# Mutating a nanobody against Pseudomonas valyl-tRNA synthetase

The target was valyl-tRNA synthetase from Pseudomonas, possibly a single domain of it.

Target sequence: MRNIRIALISFGVAGLAMSAQARELMPNDRYMCSWGAGTAARAQELKLAGVSLYAARQKIHSYKFSKSWMRMMAMGITEQTYDSPTRFKPEAVRQSFYNDCVKYKLARK

Starting nanobody, numbered sequentially along the chain: QVQLVESGGGLVQAEGSLRLSCLVSGDSFNPYNMGWYRQAPGKQREFVARILLFDILNYADSVRGRFTISKDNSKKTLYLQMGSLQPEDTAVYYCRLSNFGYYWGQGTQVTVSS

Folding the sequences together gives this model.
Amino acid sequence: MRNIRIALISFGVAGLAMSAQARELMPNDRYMCSWGAGTAARAQELKLAGVSLYAARQKIHSYKFSKSWMRMMAMGITEQTYDSPTRFKPEAVRQSFYNDCVKYKLARK
Amino acid sequence: QVQLVESGGGLVQAEGSLRLSCLVSGDSFNPYNMGWYRQAPGKQREFVARILLFDILNYADSVRGRFTISKDNSKKTLYLQMGSLQPEDTAVYYCRLSNFGYYWGQGTQVTVSS
């Protein structure tokens, strides 16, 4: 008598979790979004502390970036952060930036 | 050695249209924060429009719905399409890039007559 093996496949929460993982960012995009979000949070900290945009830009100019495009992007992020009328906590700005970045990158595949 | 060349300004009647261009030379082109500003006589330079990260467009309230900002990265050119022009839009218009933060072109004069 051969034993009948019944393979039960569960499609519950685990199946949804795998679909969520299939939509994860590529490593480089994840790095850029995380790095950009950190930059936005830093800029918000300076803004809330009363540091002028001029002084914030001077700090960016003095920093050593590993890639030349990072300075240019950091400048853009900082200006965008200062242009916002909101005074949310830096962590809220970090999360908002990260979510917008992920949405943008996933939409472009 | 940043070169920004604004063009397309001129004299136009109220309710008219103009299209401004900003050509950016060489390695100065910074695609991450490009914008238009303007300065009327006796006033401080003011924000008009910019292209933010993630291709989000941002406009001053005074021009929203009348002006359209766009770019062509292959031509290293920023554009401002201005419609429904009013005498209050009379100014020198400047393009700006985030690289170095302080460089402006010569500007292009826009004059709107009533």
């Amino acid at each position: 008598m051969r034993n009948i093996r019944i393979a039960l496949i569960s499609f519950g929460v685990a199946g949804l979790a795998m679909s969520a993982q299939a939509r994860e960012l590529m490593p480089n995009d994840r790095y850029m979004c995380s790095w950009g979000a950190g930059t936005a949070a830093r800029a918000q900290e300076l803004k809330l502390a009363g540091v002028s945009l001029y002084a914030a830009r001077q700090k960016i100019h003095s920093y050593k970036f590993s890639k030349s495009w990072m300075r240019m992007m950091a400048m853009g992020i900082t200006e965008q952060t200062y242009d916002s009328p909101t005074r949310f906590k830096p962590e809220a700005v970090r999360q908002s930036f990260y979510n917008d970045c992920v949405k943008y990158k996933l939409a472009r595949k | 050695q940043v070169q920004l060349v604004e063009s397309g300004g001129g004299l136009v009647q109220a309710e008219g249209s103009l299209r401004l261009s900003c050509l950016v030379s060489g390695d100065s082109f910074n695609p991450y924060n490009m914008g238009w500003y303007r300065q009327a006589p006796g006033k401080q330079r003011e924000f008009v429009a910019r292209i933010l990260l993630f291709d989000i467009l941002n406009y001053a309230d005074s021009v929203r719905g009348r002006f359209t900002i766009s770019k062509d990265n292959s031509k290293k050119t920023l554009y401002l399409q201005m419609g429904s022009l009013q005498p209050e839009d009379t100014a020198v218009y400047y393009c700006r890039l985030s690289n170095f933060g302080y460089y402006w072109g010569q500007g292009t004069q826009v004059t709107v007559s009533s």

All structures and binding outcomes here were computed predictions, and none was checked by experiment.

## The CDR3 and CDR2 loops

The first mutant carried Y to R at position 102, in CDR3. The starting nanobody had no reliable placement on the target, so Y102 had no assignable partners. Introduced into the binder, the mutation lowered the predicted affinity. The mutant could not be placed either, leaving no contacts to explain the result, and the starting design remained the parent.

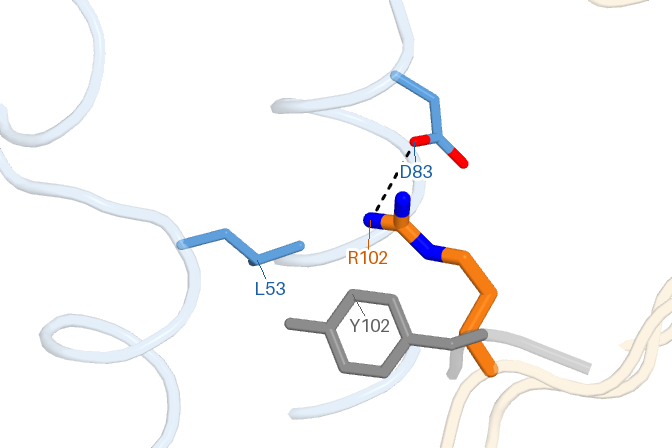
Y to R at position 102 near target L53 and D83, with the old binder laid onto the new pose, the old side chain in gray, the new one in orange and target residues in blue. These views use one predicted model apiece and draw its polar contacts as dashes; a bond that most other predictions lack is treated as absent in the text.

Next came L to G at position 52 in CDR2, with N to F at position 99 and F to G at position 100 in CDR3, again with no known partners for the old residues. Once these were introduced, the modelled interaction strengthened, and this mutant became the parent. It had a defined pose, in which G52 grazed target Q80 while F99 and G100 brushed target M72. Such light contacts suggested that the benefit lay in removing bulk or reshaping the loops, though no single mutation could be credited.

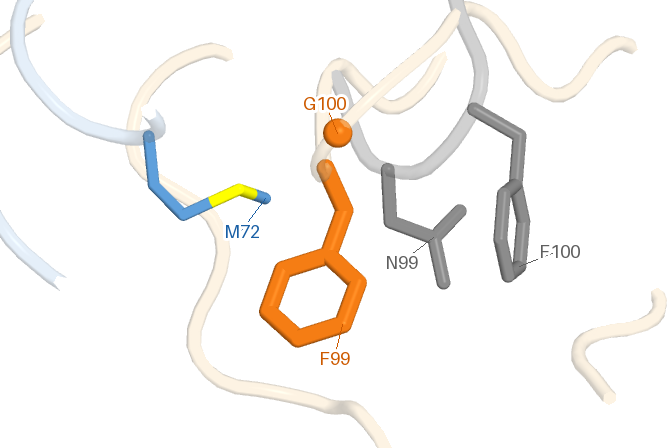
F to G at position 100 and N to F at position 99 near target M72, with the old binder laid onto the new pose.

The following mutant combined D to H at position 55, G to R at position 100 and Y to D at position 102. In the parent, D55 skimmed target Y104, G100 skimmed target M72, and Y102 rested against target L53, R57 and E79. With this trio, the binder ended up with worse predicted binding and no dependable pose. Losing the tyrosine's packing or restoring bulk at position 100 could have been responsible, but the effects were not separable.

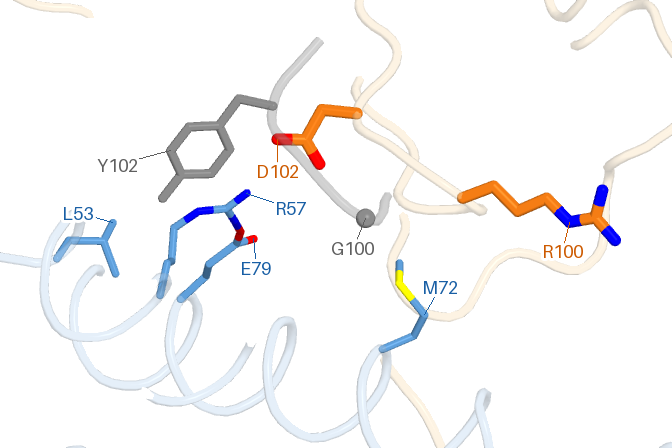
Y to D at position 102 and G to R at position 100, with target L53, R57, M72 and E79.

S to Y at position 98 replaced a CDR3 serine that hydrogen-bonded to target E79. Against the parent, this mutant lost heavily on predicted affinity, and it no longer settled into a credible pose. Both side chains carry a hydroxyl, so the likely trouble was the much greater size of tyrosine.

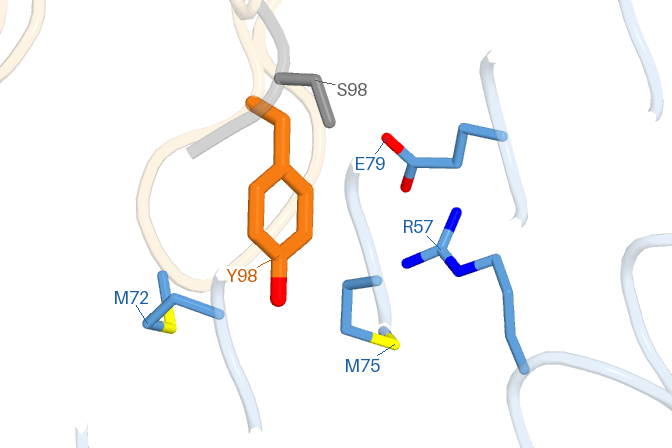
S to Y at position 98, with the mutant laid onto the parent's pose beside target R57, M72, M75 and E79.

## Around target D83 and Q80

R to H at position 96 changed a CDR3 residue that formed a salt bridge with target D83. The resulting nanobody was predicted to be a looser binder than the parent, and its placement became uncertain. Histidine is shorter than arginine and mostly uncharged at neutral pH, so it probably could not sustain the ion pair.

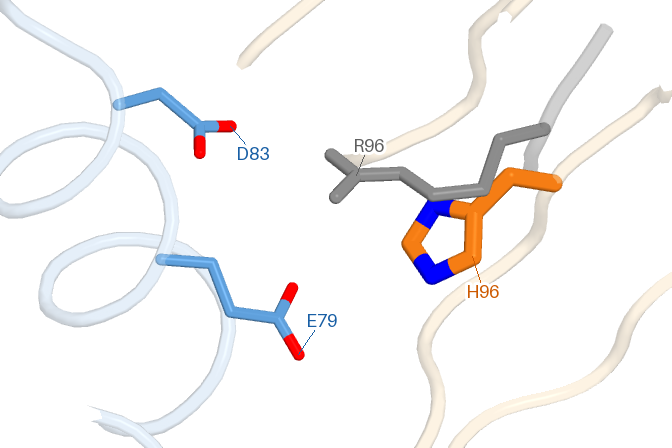
R to H at position 96, with target E79 and D83.

R to N at position 50 replaced a CDR2 arginine that also lay against target D83 and formed a salt bridge with it. When this mutation was made, predicted binding went up sharply, and the mutant became the parent.

N50 packed against target Q80 and hydrogen-bonded to both its backbone and its side chain. Binder N33 traded a hydrogen bond to the backbone of target G76 for one to target D83, and framework F47 gained packing against target D83 and S84. Binder L53 gave up its backbone hydrogen bond to target Q80 and its contact with target F97. A compact amide, able to both donate and accept hydrogen bonds, seemed to suit the glutamine while leaving other binder residues room to reach the aspartate.

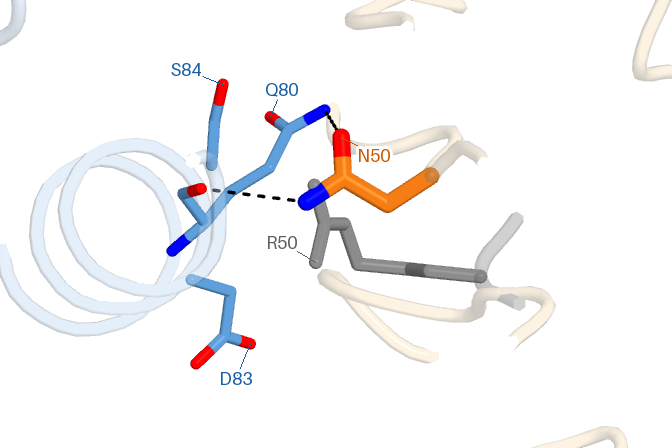
R to N at position 50, with target Q80, D83 and S84.

## CDR2 between target Q80 and Y104

L to T at position 57 altered a residue in only glancing contact with target Q80. The mutation improved the predicted affinity and was carried forward. T57 touched target Q80 just as lightly, and binder F54 lost its packing against target M73, so the contacts offered no clear explanation for the gain.

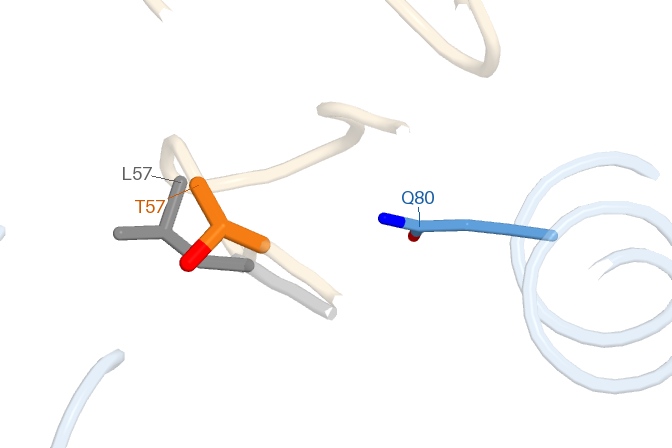
L to T at position 57, with target Q80.

D to M at position 55 replaced an aspartate that by now leaned on target Y104. Once it was introduced, the modelled interaction persisted essentially unaltered, and the parent kept D55. Methionine lay against the same tyrosine, suggesting that this contact did not need a negative charge.

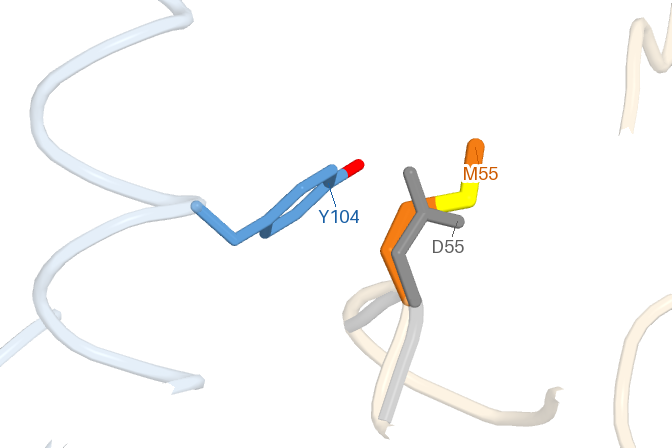
D to M at position 55, with target Y104.

N to R at position 50 put arginine back in place of the asparagine that packed against and hydrogen-bonded to target Q80. With this reversal, the binder ended up with far worse predicted binding. The pose shifted, and R50 recovered its packing and salt bridge with target D83. Binder L53 regained its contacts with target Q80 and F97, and F54 picked up target D100.

However, the hydrogen bonds from position 50 to target Q80 were gone, N33 lost its contacts with target Q80 and D83, and F47 lost target S84. The network around the asparagine appeared to be worth much more than an extra salt bridge.

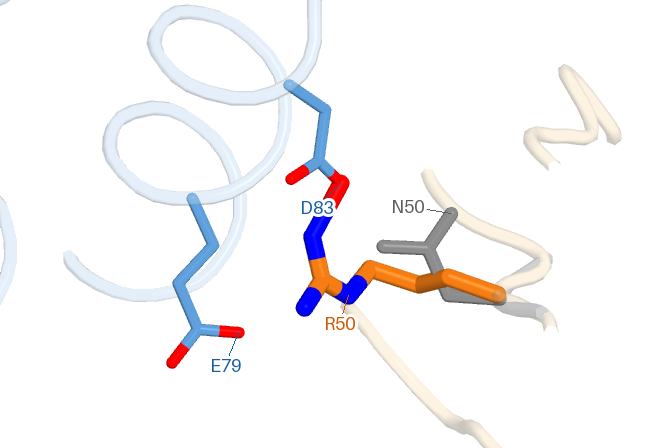
N to R at position 50 near target E79 and D83, with the old binder laid onto the new pose.

## CDR3 and CDR1 around target E79 and D83

R to K at position 96 exchanged the arginine paired with target D83 for another basic residue. Against the parent, the mutant roughly tied on predicted affinity, and R96 stayed. Lysine preserved the salt bridge, which implied that a positive charge on a long side chain mattered more than arginine's particular shape.

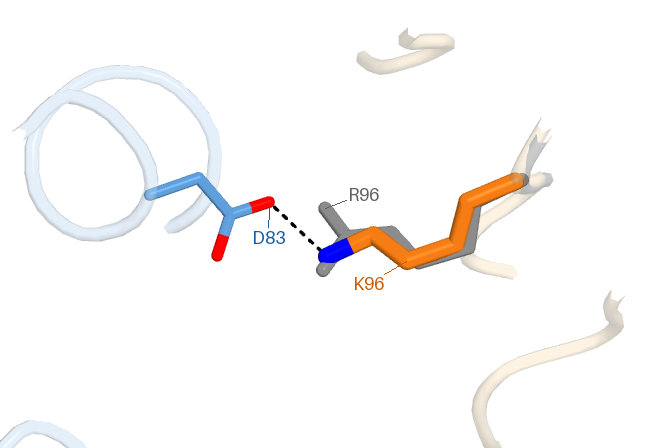
R to K at position 96, with target D83.

Another mutant joined P to F at position 31, D to M at position 55 and S to Y at position 98. P31, in CDR1, had no consistent partner, D55 rested on target Y104, and S98 hydrogen-bonded to target E79. The result was predicted to bind more loosely than the parent.

F31 found no stable contact, M55 stayed on target Y104, and binder I56 gained target C101. Y98 packed against target E79 and hydrogen-bonded to both it and target R57. These added contacts did not explain the decline, although accommodating the tyrosine may have carried a cost.

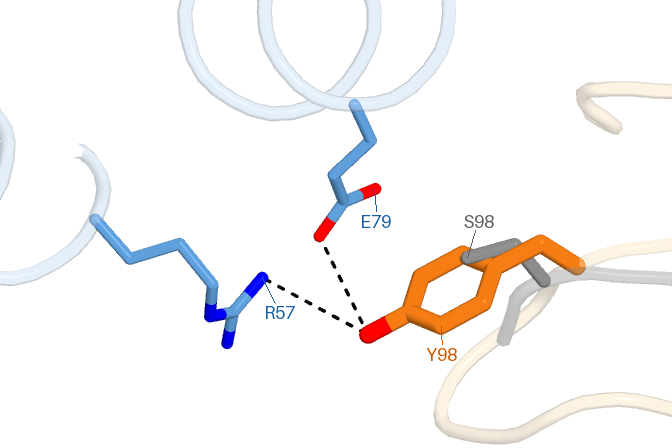
S to Y at position 98, with target R57 and E79.

P to F at position 31 and S to Y at position 98 were then combined with G to R at position 101. Of the old residues, only S98 held the target steadily, through its bond to target E79. With these changes made, predicted binding went down. None of the new side chains kept a lasting contact, and binder Y32 lost target M72 while F54 gained target M73. The lost contacts plausibly contributed, though no one mutation could be blamed.

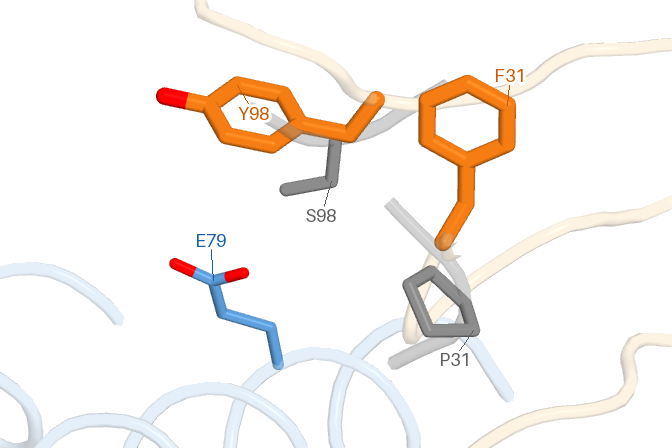
S to Y at position 98 and P to F at position 31, with target E79.

A related mutant carried N to E at position 30, P to F at position 31 and S to Y at position 98. N30 and P31 had no regular partners, whereas S98 had its bond to target E79. Together, the mutations compromised the predicted affinity.

E30 and F31 stayed unengaged, and Y98 lay against target E79 without a hydrogen bond. Binder N33 moved its hydrogen bond from target D83 to E79, binder Y37 and N50 gained bonds to target D83, and Y32 lost target M72. The rearranged network apparently did not make up for what it displaced.

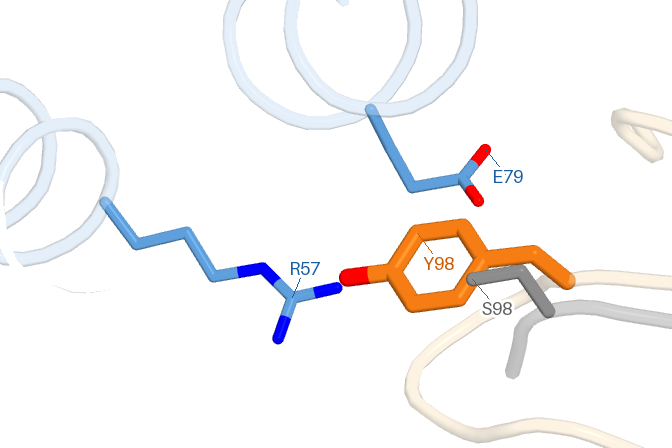
S to Y at position 98, beside target R57 and E79.

R to E at position 96 reversed the charge on the binder's side of the salt bridge to target D83. Once it was introduced, the modelled interaction weakened greatly, and no convincing pose remained. Repulsion between the carboxylates was the likely cause, consistent with lysine being tolerated here and histidine falling short.

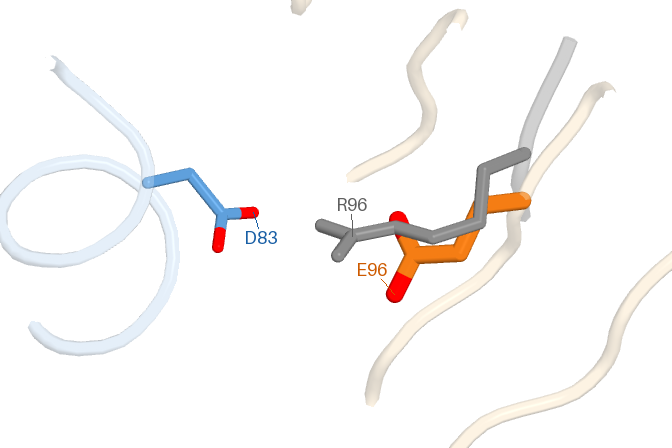
R to E at position 96, with target D83.

## The flanks at target Y104 and M72

D to W at position 55 put an indole ring in place of the aspartate resting on target Y104. The binder ended up with worse predicted binding. W55 still contacted that tyrosine, and neighbouring F54 gained packing against target M73. Since methionine had been tolerated, the rigid bulk of tryptophan was a likelier cause than the loss of charge.

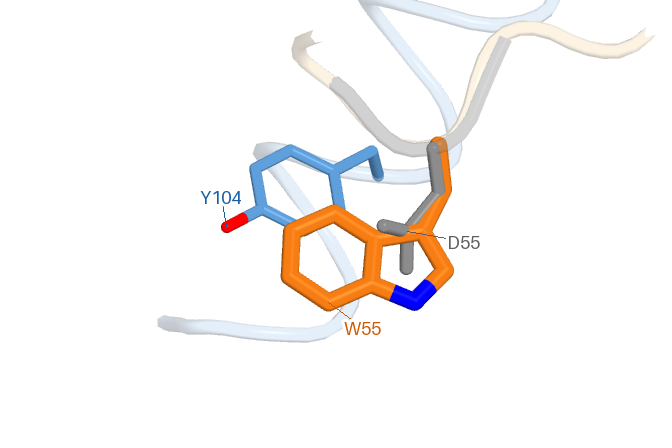
D to W at position 55, with target Y104.

Y to I at position 32 replaced a CDR1 tyrosine that sat against target M72. Against the parent, this mutant came out about level on predicted affinity, and Y32 was retained. I32 packed against target M72 and G76, suggesting that a hydrophobic side chain sufficed without the ring or hydroxyl.

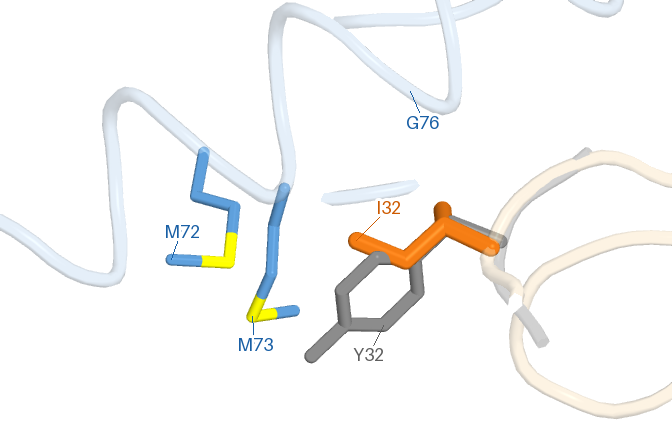
Y to I at position 32, with target M72, M73 and G76.

P to F at position 31 and S to Y at position 98 were also combined with Y to D at position 102. In the parent, P31 had no steady partner, S98 bonded to target E79, and Y102 only brushed target L53, R57 and D83. The resulting nanobody was predicted to be a looser binder than the parent.

F31 packed against target M72 while Y32 lost that contact, Y98 lay on target E79 without a hydrogen bond, and D102 made no persistent contact. The tyrosine at position 98 was a plausible contributor, given its earlier effect alone, but the other mutations could also have mattered.

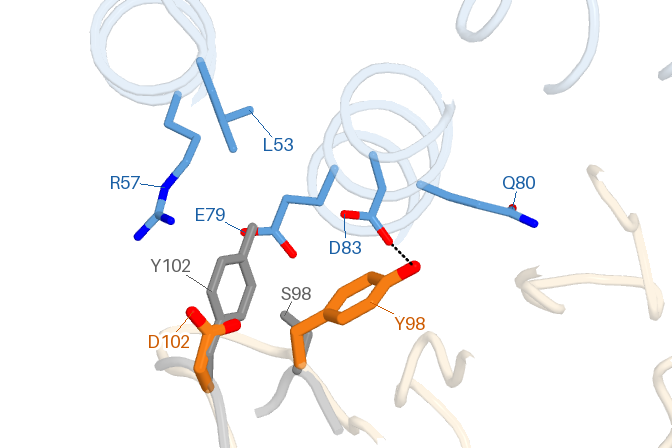
S to Y at position 98 and Y to D at position 102, with target L53, R57, E79, Q80 and D83.

## The whole interface

The best design carried R to N at position 50, L to G at position 52, L to T at position 57, N to F at position 99 and F to G at position 100. It had a confidently modelled interface and was predicted to bind far better than the starting nanobody.

Final sequence: QVQLVESGGGLVQAEGSLRLSCLVSGDSFNPYNMGWYRQAPGKQREFVANIGLFDITNYADSVRGRFTISKDNSKKTLYLQMGSLQPEDTAVYYCRLSFGGYYWGQGTQVTVSS

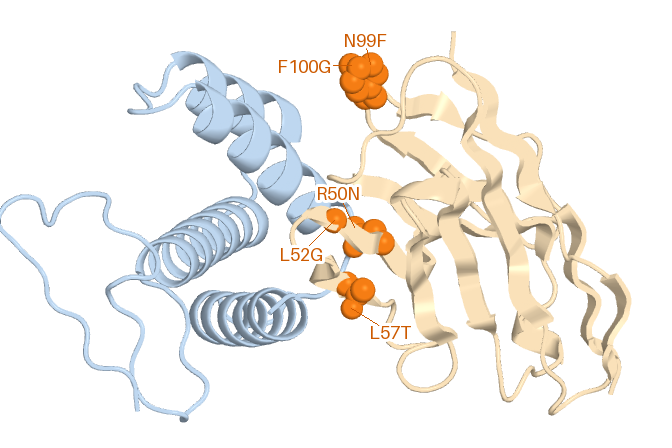
The whole final complex, with the target in pale blue, the binder in pale orange and side chains that differ from the start as orange spheres.

The predictions favored a polar core matched to target E79, Q80 and D83. On the binder, that meant a small serine at position 98, asparagine at position 50, and arginine or lysine at position 96. Binder N33, F47 and the backbone of I56 supported this core, with N58 alongside on target S84.

Around the core, the favored design made largely hydrophobic contacts. Binder L53 lay on target M73 and I77, F54 on target F97, C101, Y104 and K105, and I56 on target F97 and D100, although none of these binder positions was varied. Position 32 accepted tyrosine or isoleucine against target M72, and position 55 accepted aspartate or methionine against target Y104. Threonine was preferred to leucine at position 57, while binder G52, F99 and G100 were supported only as a set.

The predictions argued against arginine at position 50, histidine or glutamate at position 96, tryptophan at position 55, and tyrosine at position 98 in every setting tried. No mutant that put a charge at position 102 fared well either. Overall, they favored preserving the network around target E79, Q80 and D83 over adding larger side chains, even ones that made new contacts.